Antibody Fv design against threonylcarbamoyl-AMP synthase

The target was a bacterial threonylcarbamoyl-AMP synthase.

Target sequence: MILQINAEHPQPRRIDQVIETLKAGGLIAYPTDTVYGIGCDIFNKKAVEKLHRLVSEIKGSPDHSPLAFICRDLSNIAEYALVSDYAYRSLRRMLPGPYTFVLPATKLVPNVMLNKRKTVGIRVPDHPVALRIVERLGHPIATTSATHSDGDLIPDPWTIDDLYGHHIDIVIDGGYVFPQPSTVIDFCGDLPQLIRQGKGPLGDLEYVEML

Starting heavy (HC) and light (LC) variable domains, each numbered sequentially: VH: EVQLQQSGAELVKPGASVKLSCTASGFILLYNSMHWVKQRPEQGLEWIGRINLELRKIKYDPKFQGKATITADTSSNTAYLQLSSLTSEDTAVYYCARIRLEPYWGQGTTLTVSS VL: DIVLTQSQKFMSTSVGDRVSVTCKASQNIKRVLAWYQQKPGQSPKALIYSATNRFSGVPDRFTGSGSGTDFTLTISNVQSEDLAEYFCQQYYDSILTFGGGTKLEIK

A model of the two together, with the target as the first chain:
Amino acid sequence: MILQINAEHPQPRRIDQVIETLKAGGLIAYPTDTVYGIGCDIFNKKAVEKLHRLVSEIKGSPDHSPLAFICRDLSNIAEYALVSDYAYRSLRRMLPGPYTFVLPATKLVPNVMLNKRKTVGIRVPDHPVALRIVERLGHPIATTSATHSDGDLIPDPWTIDDLYGHHIDIVIDGGYVFPQPSTVIDFCGDLPQLIRQGKGPLGDLEYVEML
Amino acid sequence: EVQLQQSGAELVKPGASVKLSCTASGFILLYNSMHWVKQRPEQGLEWIGRINLELRKIKYDPKFQGKATITADTSSNTAYLQLSSLTSEDTAVYYCARIRLEPYWGQGTTLTVSS
Amino acid sequence: DIVLTQSQKFMSTSVGDRVSVTCKASQNIKRVLAWYQQKPGQSPKALIYSATNRFSGVPDRFTGSGSGTDFTLTISNVQSEDLAEYFCQQYYDSILTFGGGTKLEIK
């Protein structure tokens, strides 16, 4: 079902509906500062498995680990990821913002969310709807970008509902979002590695390019 | 500001090949699909195919399989359409376009195949 | 391939009138349809996405309606600058297709 939520001032009662859906193991689509996401409660094993199946059907490349965590803030990140002193200082300057940080996972990360490297991709998006959801849920959500099957990003909630609404319990209407992918930075090694330059500027960050 | 600048008009003989270009500015081709569309005055718009460099996927309409080859050069932010074994049926205006996002179309390139 | 049929190839109207351009899909494409305007000698310009939503900068007199297989672009209070050809286009499938077009003349 489509649920309209004001992107600047999310209505509390409508956020409550989203939280009830997430707690029941449902999938949601929601706006962010980069793209629309599709997500679920990270601690609901069946919901995460449902999201993994949707990703393999949408992206066609499941071994590229498309799921990330949406966290509330840096302290929330530190519960689920090992954050070095250098990474901590960088993340503090960059968050909230249009970034995905790849970090080593802690023991709190559910097994269903782990990849072979035991790393996690983490975001703290600069968007009121996304931040309110994770704040009210009280823990992170698992997420992926909303795309057509050929990989093109979907900028509007109506197309998401038309293509995937049978699998998604709530599609949040936050309006048209011109999609720009997040900047992806791997902080697992001695120096940060730039995986993808997206919307997020790098500033003075010292890094090596992976590709 | 988004711009798609296409190469100039071409006059070629039947049986030859041609390579048309489309240079993007205001967005990065690596992160966005580029589409090619053929337009003939009485046949309307025909989608030829698209290239998605991030996923390394190229898709063609079956009618253009073997006729069209789509490539791109990320360093110059330029997409290309190569057409082979040209016939009079290939006489058309060819557009490059960004579709499915906020759409933007190039100015078009007129190709004339004549003996 | 999903076939889009615009049954009227040619339409004539007057300034201030209301005109409707129709598009029929060969299968259910939900609302995953766009409308384009192409003025003589120009590239196509997108008007409508998701069957009903105007792109930024498109005048309010352009409205889209329909879902499933039957779609309509309505131009209210037609202006002389609306002289153009109008195309529907589906992006539901991975292979994109266009309607045959409807040429609008202004008397």

Every structure here was predicted, and every judgment of binding was computed from those structures rather than measured.

Trial 1. The substitution LC S50F, in CDR-L2, was modeled on the starting design, which served as the first template, and it appeared to impair binding severely. LC Ser50 had only grazed the target's Asp156, Trp158 and Thr159, and with phenylalanine the complex could not be placed reliably. A large ring may not have fitted there.

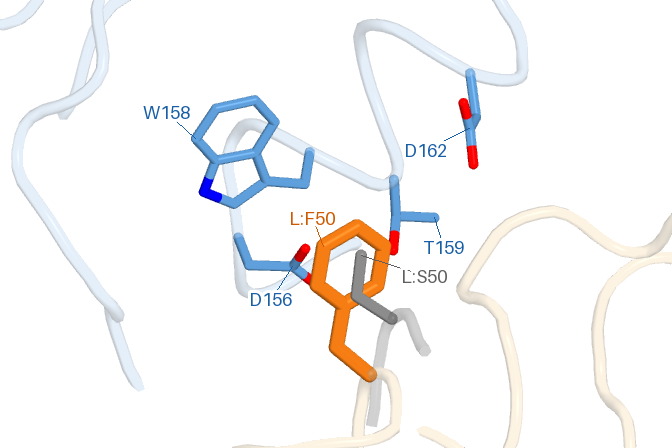
LC S50F near target Asp156, Trp158, Thr159 and Asp162, with the old side chain gray, the new one orange and the target's residues blue. In every panel, a dashed line is a polar contact in that particular model; a bond that most other predictions lack is treated as absent in the text.

Trial 2. With LC S50T, predicted affinity fell. Threonine kept the hydroxyl and added only a methyl group, yet no dependable binding arrangement emerged. Even modest branching seemed unwelcome beside target Trp158 and Thr159, and the template kept its serine.

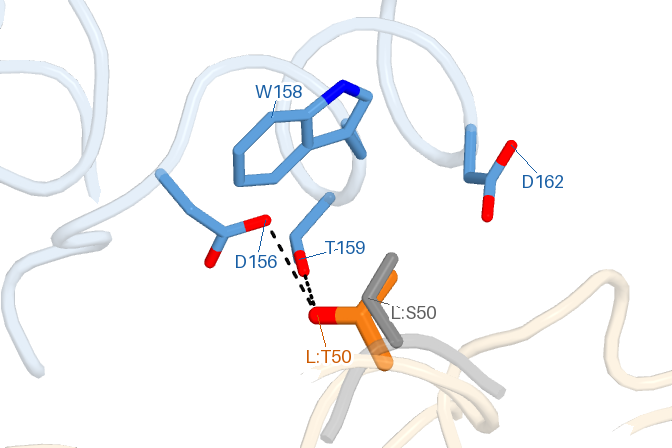
LC S50T near target Asp156, Trp158, Thr159 and Asp162.

Trial 3. Here LC Y92L, in CDR-L3, kept predicted binding about steady. LC Tyr92 had rested against target Leu163, whereas leucine only brushed it. This hydrophobic contact apparently tolerated some loosening, but with nothing gained the tyrosine stayed.

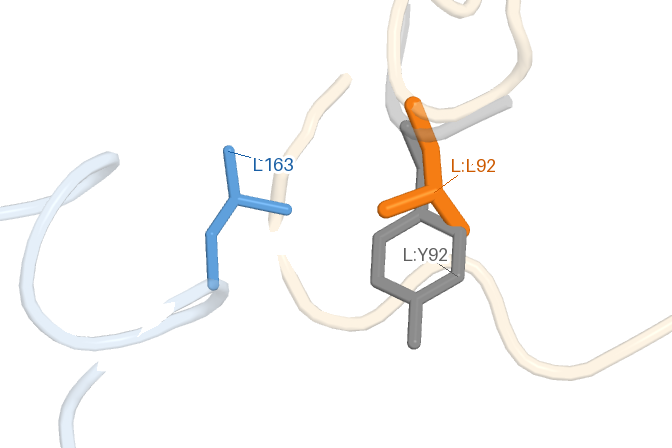
LC Y92L beside target Leu163.

Trial 4. When LC S50K was introduced, the modeled complex was much weaker, and its geometry was uncertain. A positive charge might have complemented target Asp156, but lysine fared poorly, as had the aromatic and branched replacements. All were larger than serine, which suggested that space was limiting. The template was unchanged.

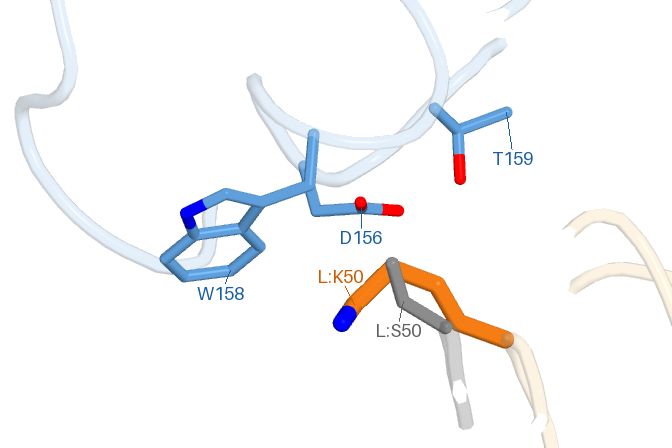
LC S50K near target Asp156, Trp158 and Thr159.

Trial 5. The model of HC N32F, in CDR-H1, indicated enhanced binding. HC Asn32 had made no lasting contact, whereas phenylalanine lay against target Phe178 and Pro181, and HC Leu101 gained packing with target Pro155. Aromatic rings pair well with other aromatics and with proline, so the gain probably came from covering this nonpolar loop surface. This design became the template.

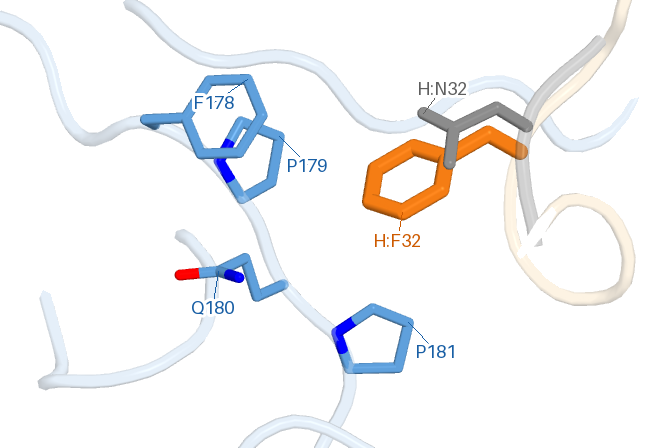
HC N32F near target Phe178, Pro179, Gln180 and Pro181.

Trial 6. With HC R100Q, in CDR-H3, expected affinity dropped sharply. HC Arg100 had packed against target His148 and Asp152 and formed salt bridges with Asp150 and Asp152. The glutamine variant could not be positioned with any certainty. A shorter, neutral side chain presumably could not anchor this acidic loop, and arginine was retained.

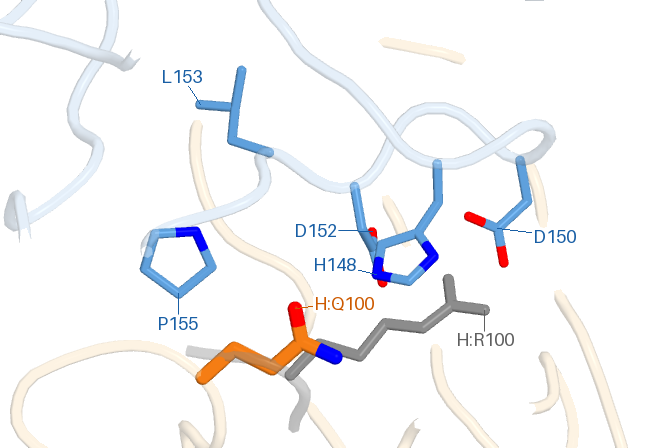
HC R100Q near target His148, Asp150, Asp152, Leu153 and Pro155.

Trial 7. Here HC Y31N, in CDR-H1, raised predicted binding. HC Tyr31 had lain across target Pro181, Arg196, Gln197 and Gly198 and hydrogen-bonded to the Gln197 backbone. Asparagine preserved that bond and the Pro181 packing but gave up the rest. The ring was evidently dispensable, although the contacts did not explain why removing it helped. The substitution joined HC N32F in the template.

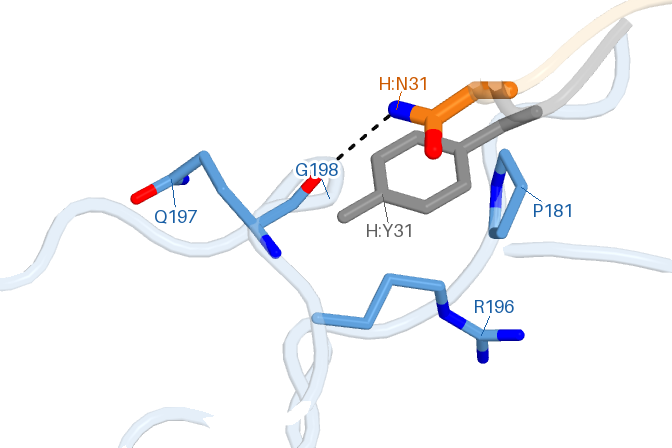
HC Y31N near target Pro181, Arg196, Gln197 and Gly198.

Trial 8. When LC Y91I was introduced in CDR-L3, the predicted complex was far weaker and had no well-defined orientation. LC Tyr91 had made only glancing contact with target His148 and Thr159, too little to account for such a loss. Its ring may have supported the neighboring binder loops in a way that isoleucine could not, and it remained in the template.

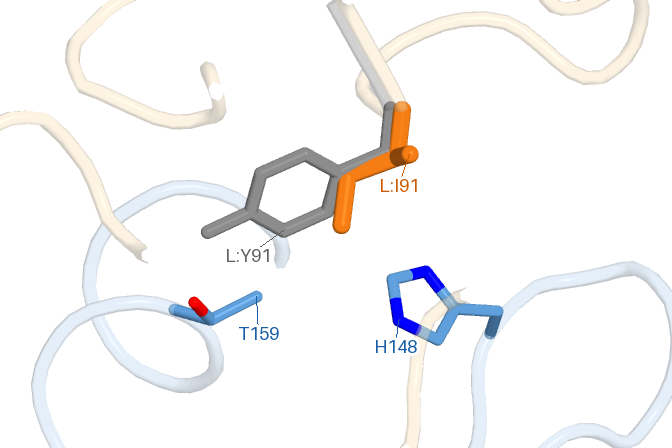
LC Y91I near target His148 and Thr159.

Trial 9. HC R100Q and LC N53Y were modeled together, and they appeared to impair binding greatly. HC Gln100 packed against target Asp152 and Leu153 but lacked the arginine's salt bridges. In CDR-L2, LC Tyr53 kept the asparagine's packing on target Trp158 and added a hydrogen bond to it. Elsewhere, HC Arg98 lost contact with target Phe178, and HC Glu102 lost its backbone hydrogen bond to target Tyr176. The missing charge was a likely contributor, though this trial could not separate the substitutions. Neither was kept.

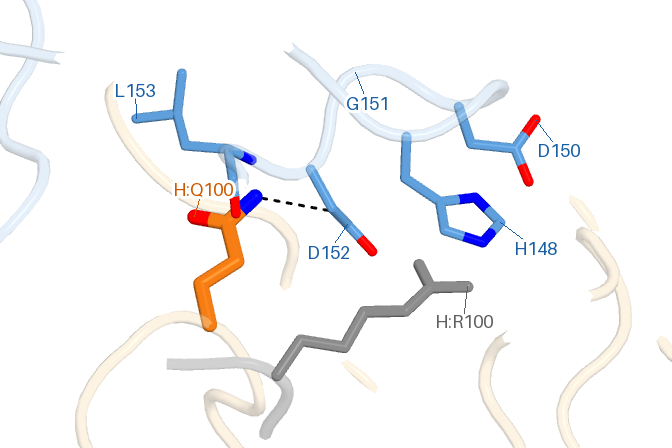
HC R100Q near target His148, Asp150, Gly151, Asp152 and Leu153.

Trial 10. With both LC V32D and LC Y49R, computed affinity fell steeply, and no trustworthy complex was obtained. LC Val32, in CDR-L1, had sat against target Asp162, so aspartate risked repulsion between like charges. The framework residue LC Tyr49 had packed against target Asp156, Trp158 and Tyr176, a largely aromatic patch that arginine might cover less well. Either substitution or both could have been responsible, and the template stood.

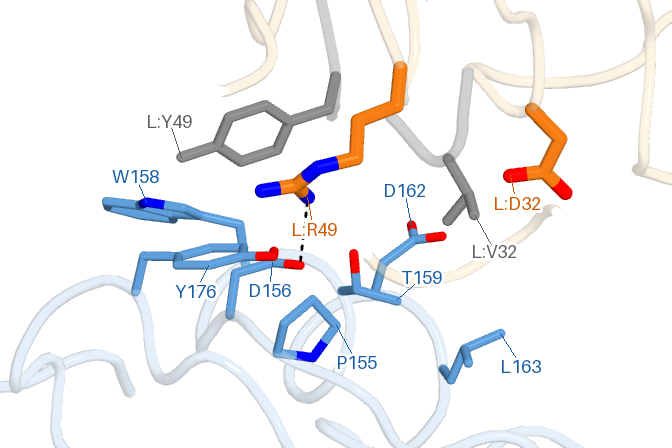
LC V32D and LC Y49R near target Asp156, Trp158, Asp162 and Tyr176.

Trial 11. Here HC R100Q alone, on the template carrying HC Asn31 and Phe32, lowered predicted binding. The salt bridges gave way to a faint contact with target Asp152. HC Lys57 gained a hydrogen bond to the backbone of target Lys59, but the HC Arg98 and Glu102 contacts lost in trial 9 disappeared again. Those losses therefore did not require LC N53Y, although the steeper decline in that trial suggested that the tyrosine had added a cost. Arginine stayed.

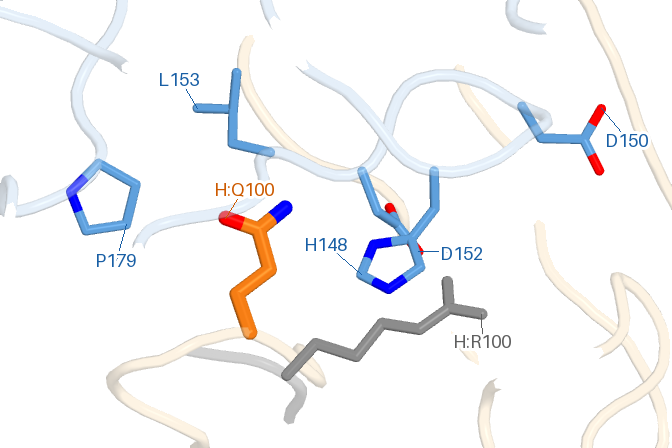
HC R100Q near target His148, Asp150, Asp152, Leu153 and Pro179.

Trial 12. When HC N52F and LC N53H were introduced, the modeled complex was tighter. In this template HC Asn52, in CDR-H2, had only skimmed target Asp150, Gly151 and Asp152. Phenylalanine settled against Gly151, where the absence of a side chain can let a ring approach the backbone. LC His53 packed against target Trp158, as asparagine had. HC Ser33 also gained a backbone hydrogen bond to target Asp152, and HC Lys57 gained packing with target Asp150. A closer fit around the acidic loop was plausible, but neither substitution was tested alone. Both entered the template.

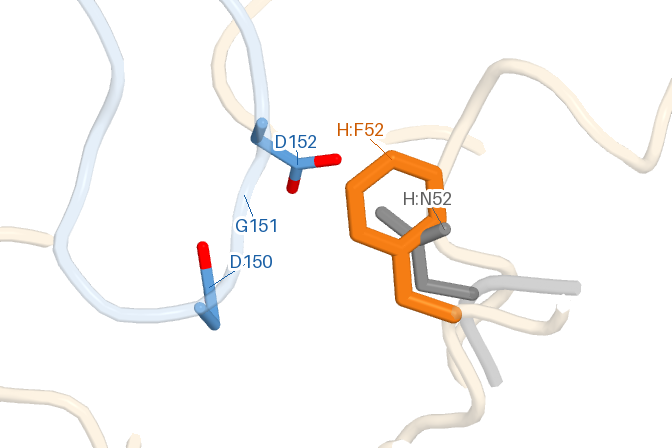
HC N52F near target Asp150, Gly151 and Asp152.

Trial 13. HC R100Q was modeled on this updated template, and it appeared to impair binding. Glutamine made only marginal contact with target Asp152 and Pro155, losing the His148 packing and the salt bridges to Asp150 and Asp152. The added packing nearby apparently could not replace the charge pairing, so arginine was retained.

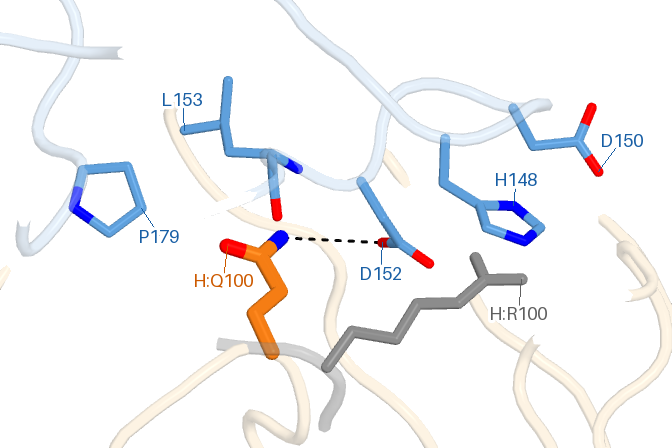
HC R100Q near target His148, Asp150, Asp152, Leu153 and Pro179.

Trial 14. With HC L55A, in CDR-H2, predicted affinity held roughly steady. In this template HC Leu55 had only brushed target Asp150 and Gly151, and alanine still grazed Asp150. HC Phe32 gained packing with target Phe178, while HC Leu101 lost it with target Leu153. Position 55 seemed peripheral, and the substitution was not adopted.

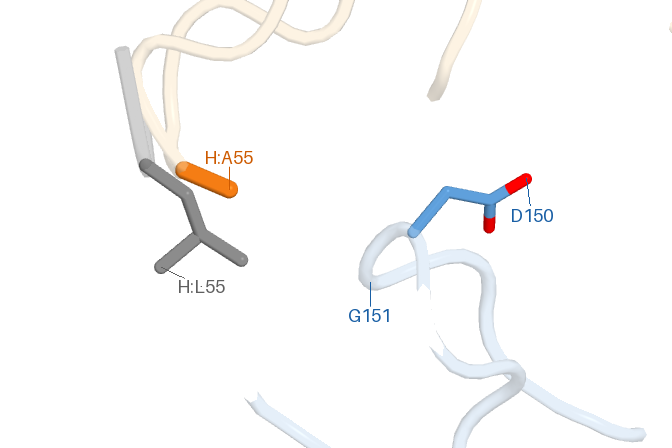
HC L55A near target Asp150 and Gly151.

The best design was the template from trial 12, carrying HC Y31N, HC N32F, HC N52F and LC N53H. Its interface was modeled with confidence, and its predicted binding was far better than that of the starting design.

Final sequences: VH: EVQLQQSGAELVKPGASVKLSCTASGFILLNFSMHWVKQRPEQGLEWIGRIFLELRKIKYDPKFQGKATITADTSSNTAYLQLSSLTSEDTAVYYCARIRLEPYWGQGTTLTVSS VL: DIVLTQSQKFMSTSVGDRVSVTCKASQNIKRVLAWYQQKPGQSPKALIYSATHRFSGVPDRFTGSGSGTDFTLTISNVQSEDLAEYFCQQYYDSILTFGGGTKLEIK

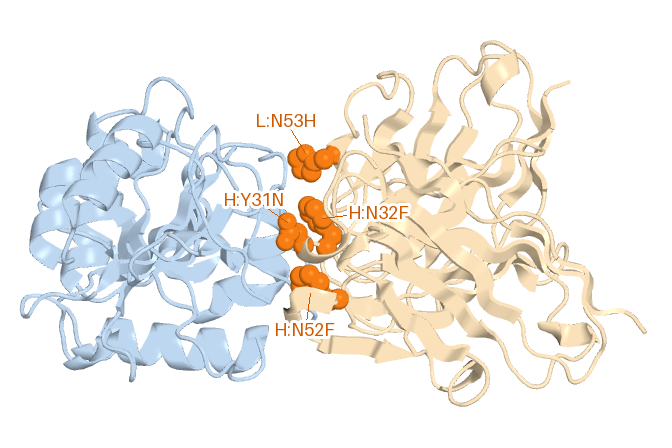
The whole final complex, with the target pale blue, the binder pale orange and side chains that differ from the start as orange spheres.

Overall, the predictions favored positive charge against the target's acidic residues. HC Arg100, paired with target Asp150 and Asp152, had the strongest support, since glutamine fared worse in every background. HC Arg50 also paired with target Asp150, LC Arg31 with target Asp161 and Asp162, and HC Glu54, conversely, with target Arg196, though these positions were never varied.

The models also favored an aromatic ring at HC 32 against the target's Phe178 to Pro181 loop, where the final contact was with Pro179, and a small polar residue at HC 31 that bonded to the target's Gln197 backbone. HC Phe52 over target Gly151 and LC His53 against target Trp158 were supported only as a pair. Keeping LC Tyr91, which finally packed against target His148, was preferred, while HC 55 and LC 92 tolerated the smaller side chains tried. The predictions argued against enlarging LC Ser50, neutralizing HC Arg100, or combining an acid at LC 32 with arginine in place of LC Tyr49.